# Substitutions in a nanobody against 4-oxalocrotonate tautomerase

The target is 4-oxalocrotonate tautomerase from Pseudomonadota: MPLVRIDLRKGKDAAFRRDVGKAVYEAMLSVGVPKDDRFQVISEHDAGNFLFDPDYLGIHRSDDLVIVQITWNEGRTLEQKKALYKAIAGGLSALGVRPEDVFINLVEVKKENWSFGNGVAQYAS

The starting nanobody, numbered sequentially along its chain, is: DVQLVESGGGLVQPGGSLRLSCAASGRTSSIFAMGWFRQAPGKEREFIGAISFELDYIYYALSEKGRFTISRDNSKNTLYLQMNSLRPEDTAVYYCAALVLGSGISKFFKYWGQGTLVTVSS

Folding the sequences together gives this model.
């Protein structure tokens, strides 16, 4: 079960945000994430609340930066993670987001670190 | 600076197939992505999907269970749309469009073909 956070600058319309979310979802399906579960939070930010290094590691970023954070269970291989990064960057580039503006972070958690509701650890019972 | 010409449209019966082509010419090295759109009578233009030239990756906006497939021929600067299991509601003018470098705001495609009509009717 992945939880996805997508953060970007204000100024894109709702259709763009919907397609960005869908492109990330499709990329996750392509690396074996089950199709029945989709949890995404898409957040827009004013310039003063969206601060980034425009040149970190020699990668030149613009105000079109899209930050994608995915929290999911541990156990995927490095090859699967690399395939996911490529699929996300690919999908967003087809929407006009430069690859340099796609920032991805994976957060791996144990199954016991989930509570989907009712205060219960559904994966650990 | 980029010219796009669609072809392959026509009349087809329900359940049939068509392959649309889009030839790109001019300053094709500036193309970042190419995509397909359609506009049915009385409806807004609908985004079908696009291929990134930067990463050679295909995104599908239209959720029609793989009936439509986007591909390209790198040697000929040609984009294709393969449409299978066609239905009357697929009747539309189909447009090829090109995204150029620096157009990262929403699906704003700068260059457009004149369109090719697809009619699905028994």

All structures here are predicted, and every change in binding is a computer model's judgement of those structures, not a measurement.

## 1. Y57L

Is the Y57L mutant predicted to hold onto the target as well as the starting design does?

No, it is predicted to hold on less well. In the starting design, which remains the parent, Tyr57 of CDR2 lies against target Ala87, Gly90 and Gly91. With leucine there, the model cannot place the binder reliably. Alanine and glycine leave a flat patch on a helix, which probably suits a broad ring better than a branched side chain.

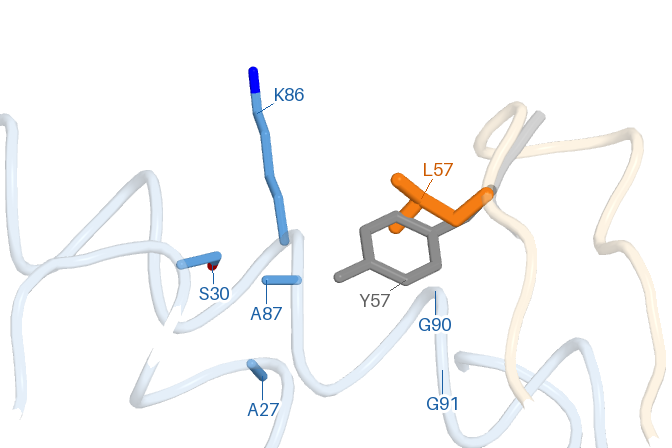
Y57L is shown with the old side chain in gray, the new one in orange, and target residues, including Ala87, Gly90 and Gly91, in blue. Each close-up shows one of several predicted models, with close polar atoms joined by dashes; the discussion ignores those that don't recur across predictions.

## 2. Y59H+S106G

Does Y59H+S106G favour or disfavour predicted binding?

It disfavours predicted binding, so the parent stays. Tyr59 in CDR2 hydrogen-bonds to target Asp19 and rests against Asp19, Lys22, Ala23 and Leu95, while Ser106 in CDR3 makes no lasting contact. The mutant has no dependable pose. The smaller histidine may fail to span the tyrosine's patch, or glycine may loosen CDR3, but the two effects cannot be separated.

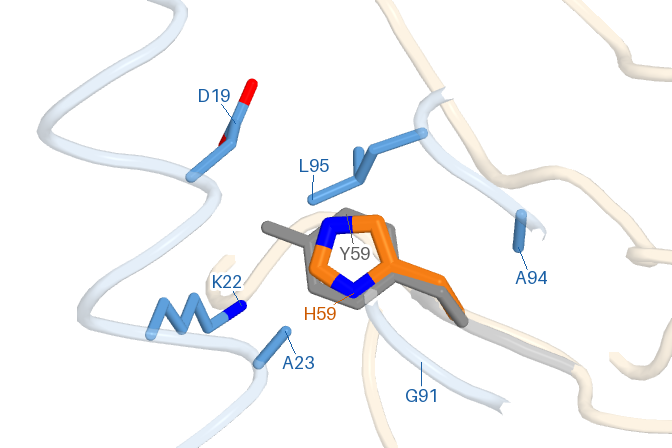
Y59H is laid onto the parent's pose, near target Asp19, Lys22, Ala23 and Leu95.

## 3. F108Y

Does F108Y enhance modelled binding to the target?

Yes, it enhances modelled binding, and this mutant becomes the parent. Phe108 in CDR3 has no consistent contact, whereas Tyr108 settles against target Ala15, Phe16, Asp19 and Leu95 and hydrogen-bonds to Asp19. The only addition is a hydroxyl, so that bond probably anchors the ring where it can cover nonpolar surface.

Neighbouring contacts shift too. Binder Leu99 now reaches target Leu95, and binder Tyr59 gives up both its hydrogen bond and its packing with Asp19. In effect, the aspartate changes partners.

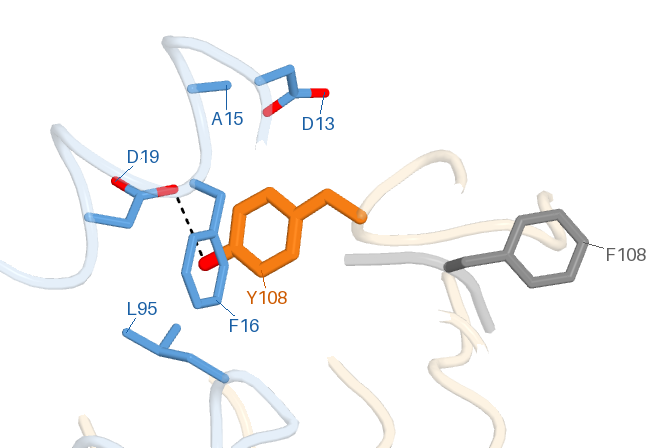
F108Y is shown with target Ala15, Phe16, Asp19 and Leu95.

## 4. F32D+Y57F

Is F32D+Y57F a favourable change for predicted binding?

No, it is predicted to be strongly unfavourable, and neither substitution is kept. Phe32 in CDR1 covers target Ser93, Gly96, Val97 and Arg98, where a helix runs into a loop, and binder Tyr57 covers the flat helical patch. No reliable complex emerges for the mutant.

Aspartate replaces a large nonpolar ring with a charge that is costly to bury, even near an arginine. Phenylalanine at 57 keeps the ring but drops the hydroxyl. The first change is chemically more drastic, but either could contribute.

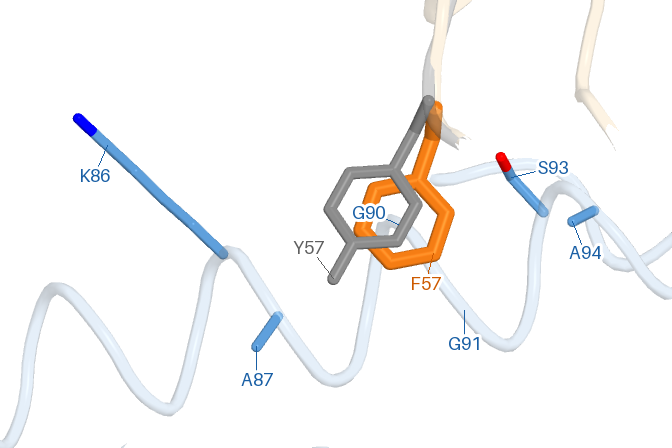
Y57F is laid onto the parent's pose, beside target Ala87, Gly90 and Gly91.

## 5. F109R

Would F109R be expected to disrupt binding?

Yes, computed binding is severely disrupted, and the parent is retained. Phe109 in CDR3 only grazes target Ala94, yet the arginine mutant cannot be placed with confidence. So slight a contact does not explain the loss. The ring may instead support the shape of CDR3, a job poorly suited to a flexible, charged side chain.

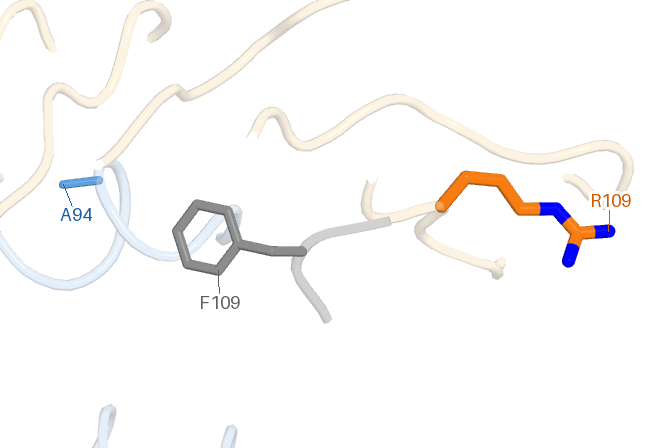
F109R is overlaid on the parent's pose, with target Ala94.

## 6. Y57K

In the model, does the Y57K mutant hold onto the target as well as the parent?

No, its predicted hold is far weaker, so the binder keeps Tyr57. Lysine removes the ring that lies on target Ala87, Gly90 and Gly91, and no trustworthy pose results. That patch offers no charge to pair with, and nearby target Lys86 might repel another lysine. Together with Y57L, this suggests that an aliphatic chain, charged or not, is a poor substitute for tyrosine here.

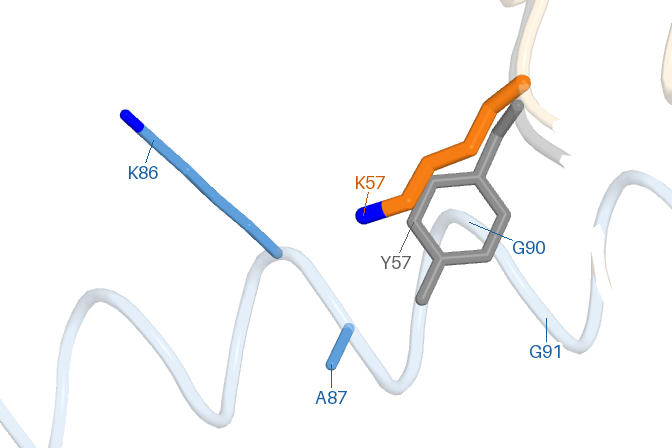
Y57K is laid onto the parent's pose, with target Lys86, Ala87, Gly90 and Gly91.

## 7. Y59F+Y108M

Does Y59F+Y108M favour or disfavour computed binding?

It strongly disfavours computed binding, and both tyrosines stay. In this parent, Tyr59 of CDR2 contacts target Ala23, Glu26, Gly91 and Leu95, while Tyr108 of CDR3 contacts target Ala15, Phe16, Asp19 and Leu95. The mutant's placement is uncertain.

Methionine can supply neither the ring of Tyr108 nor its hydrogen bond to Asp19, a plausible cause given mutant 3. The hydroxyl lost at binder position 59 may matter as well.

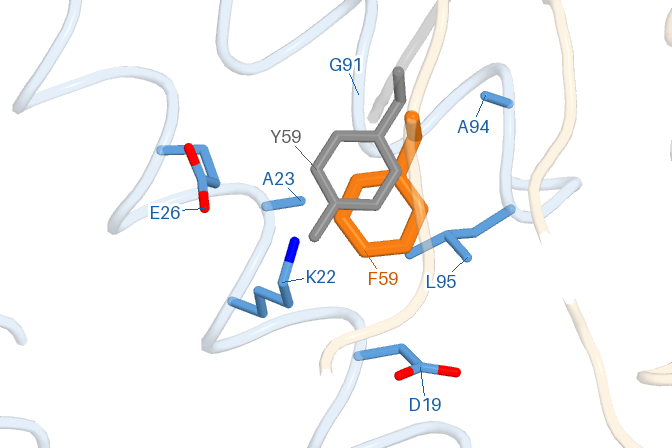
Y59F is shown with target Ala23, Glu26, Gly91 and Leu95.

## 8. F109W

Does F109W enhance predicted binding?

No, it greatly reduces predicted binding and is dropped. The parent's Phe109 merely brushes target Ala94, and the tryptophan mutant has no convincing pose, so the contacts again explain little. Unlike arginine, tryptophan is aromatic, which suggests that aromatic character alone is not enough. This CDR3 position may need the particular size and shape of phenylalanine.

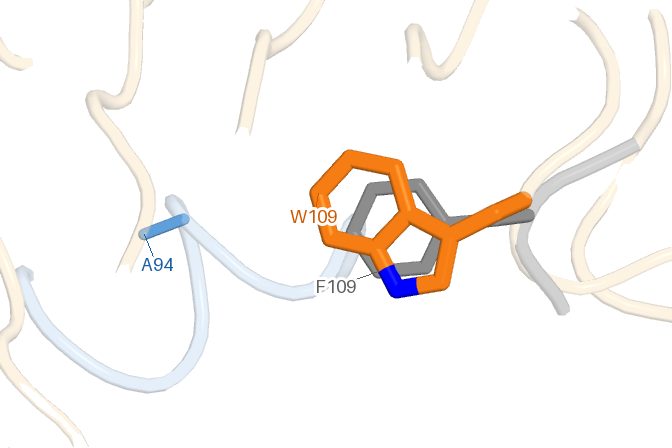
F109W is shown with target Ala94.

## 9. G104S

Does the model find G104S a favourable change for binding?

No, it is computed to be highly unfavourable, and glycine stays. Gly104 in CDR3 makes only glancing contact with target Gly11 and Lys12, and the serine mutant yields no reliable arrangement. Those contacts hardly account for the result. Glycine can adopt backbone angles and fit spaces that other residues cannot, so serine may distort the loop that carries binder Tyr108.

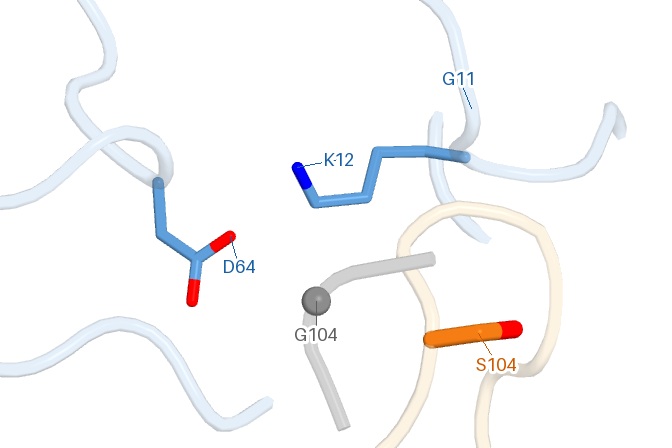
G104S is overlaid on the parent's pose, with target Gly11, Lys12 and Asp64.

## 10. L55V+Y108L

Would L55V+Y108L disrupt modelled binding?

Yes, modelled binding is badly disrupted, leaving the parent unchanged. Leu55 in CDR2 leans on target Ser93 and Pro99, and binder Tyr108 occupies the patch around target Asp19. The model finds no secure pose for the mutant.

Valine has less reach than leucine, and a leucine side chain at 108 cannot hydrogen-bond. Both mutants that replace Tyr108 fare far worse, which fits an important role for it, although each carries a second substitution.

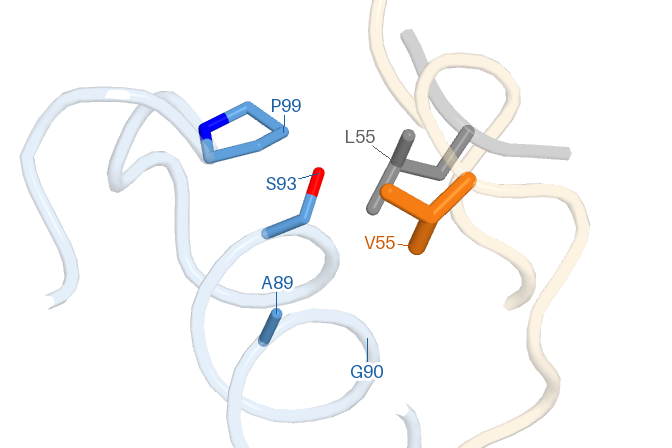
L55V is shown with target Ala89, Gly90, Ser93 and Pro99.

## 11. A33S

Is the A33S mutant expected to hold onto the target as well as the parent?

Yes, and it is predicted to hold on far better. Ala33 in CDR1 sits against target Ala94. Ser33 keeps that contact and adds a hydrogen bond to the backbone of the same residue.

Ala94 lies near the end of a helix, where backbone carbonyls often lack partners. Serine is probably small enough to supply one without disturbing the close fit. A33S joins F108Y in the new parent.

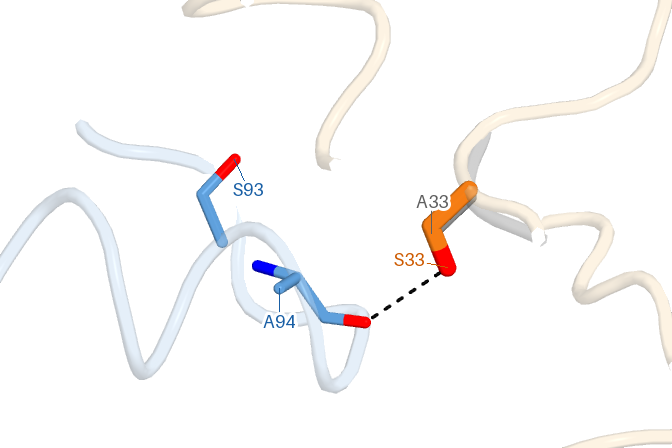
A33S is shown with target Ser93 and Ala94.

## 12. V100L

Does V100L favour or disfavour predicted binding?

It does neither: predicted binding is about the same, and the parent stands. Neither valine nor leucine at this CDR3 position keeps in touch with the target. Elsewhere, binder Leu55 loses contact with target Ala89, and binder Leu101 with target Gly96 and Arg98. The unchanged outcome suggests that these contacts contribute little.

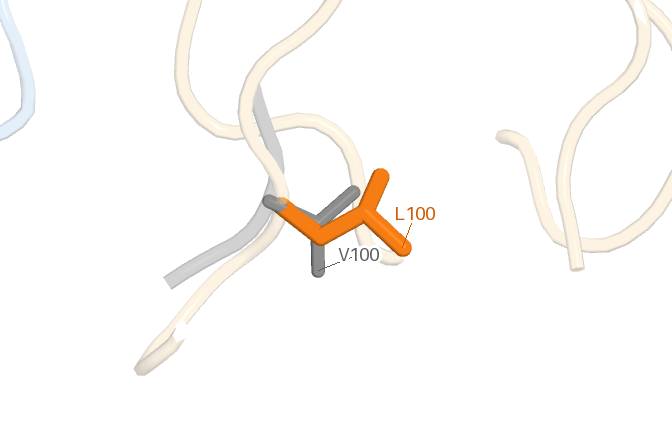
V100L is shown with no target residue close enough to draw.

## 13. G102A

Does G102A enhance computed binding?

No, computed binding is essentially unaltered, and the substitution is not carried forward. Position 102 in CDR3 has no persistent target contact as either glycine or alanine. The loop apparently has room for a methyl group here. Compare binder Gly104, where serine is costly: glycines in the same loop need not be equally sensitive.

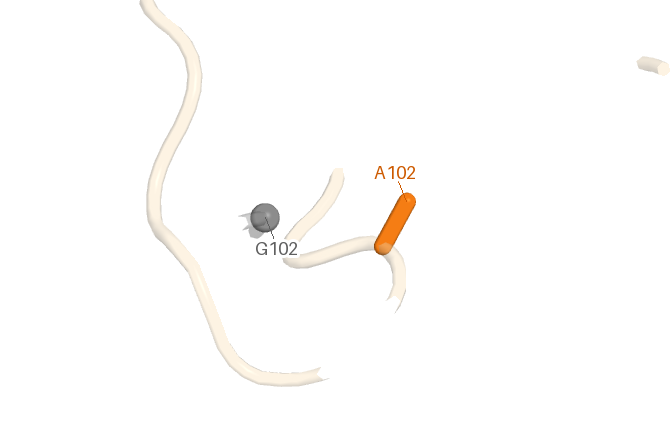
G102A is shown, with no target residue near enough to appear.

## 14. S52N

Is S52N predicted to be a favourable change for binding?

No, the prediction is very unfavourable, so serine remains. Ser52 in CDR2 hydrogen-bonds to target Ser93 and fits against Ser93 and Ala94. With asparagine, the binder has no well-defined placement. Asparagine can also form hydrogen bonds, so the likely problem is its greater size and different geometry at a spot so close to the helix.

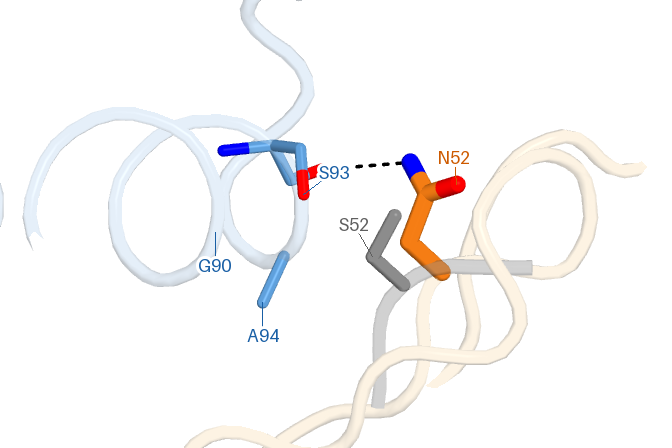
S52N is shown with target Gly90, Ser93 and Ala94.

## 15. L99I+L101R

Would L99I+L101R disrupt predicted binding?

No, it enhances predicted binding, and both CDR3 substitutions are kept. Ile99 touches target Leu95 and Gly96, just as Leu99 does. Binder Leu101 lies against target Gly96 and Arg98, whereas Arg101 has no stable contact. A close approach of like charges, binder Glu54 and target Glu100, also disappears.

Relief of that repulsion may help, as may a better fit by isoleucine. The contacts do not settle the matter, and neither substitution can take the credit alone.

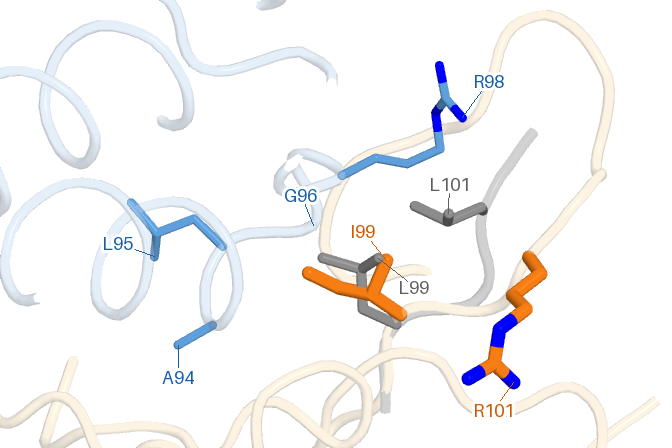
L99I+L101R is shown with target Ala94, Leu95, Gly96 and Arg98.

## What this target wants from a binder

The best design overall carries A33S+L99I+L101R+F108Y. Its interface is confidently modelled, and its predicted binding is far better than that of the starting design.

Its sequence is: DVQLVESGGGLVQPGGSLRLSCAASGRTSSIFSMGWFRQAPGKEREFIGAISFELDYIYYALSEKGRFTISRDNSKNTLYLQMNSLRPEDTAVYYCAAIVRGSGISKYFKYWGQGTLVTVSS

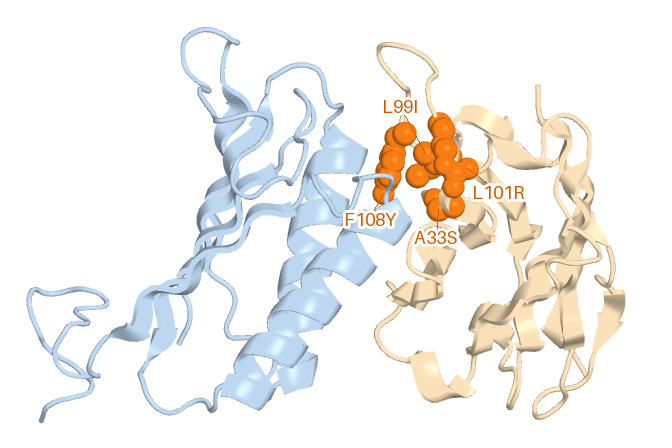
The whole final complex is shown with the target in pale blue, the binder in pale orange, and the side chains that differ from the start as orange spheres.

The predictions favour small hydroxyl side chains where the binder meets the end of the target helix, with binder Ser33 bonding to the backbone of target Ala94 and binder Ser52 to target Ser93. Around these they favour aromatic rings. Binder Tyr57 covers the flat patch at target Ala87, Gly90 and Gly91, Phe32 of CDR1 covers the following loop, and Tyr59 of CDR2 bridges two helices. Binder Tyr108 combines packing with a hydrogen bond to target Asp19.

Binder Leu55 and Ile99, with framework Phe47 and Ala50, supply further nonpolar packing, and framework Ala61 makes a backbone hydrogen bond with target Lys22. The evidence is firmest at binder positions 33, 52, 57 and 108, where single substitutions isolate the effect.

The predictions argue against leucine or lysine at binder position 57, extra bulk at 52 and loss of the tyrosine at 108. They also favour keeping binder Gly104 and Phe109, which hardly touch the target but may hold CDR3 in shape.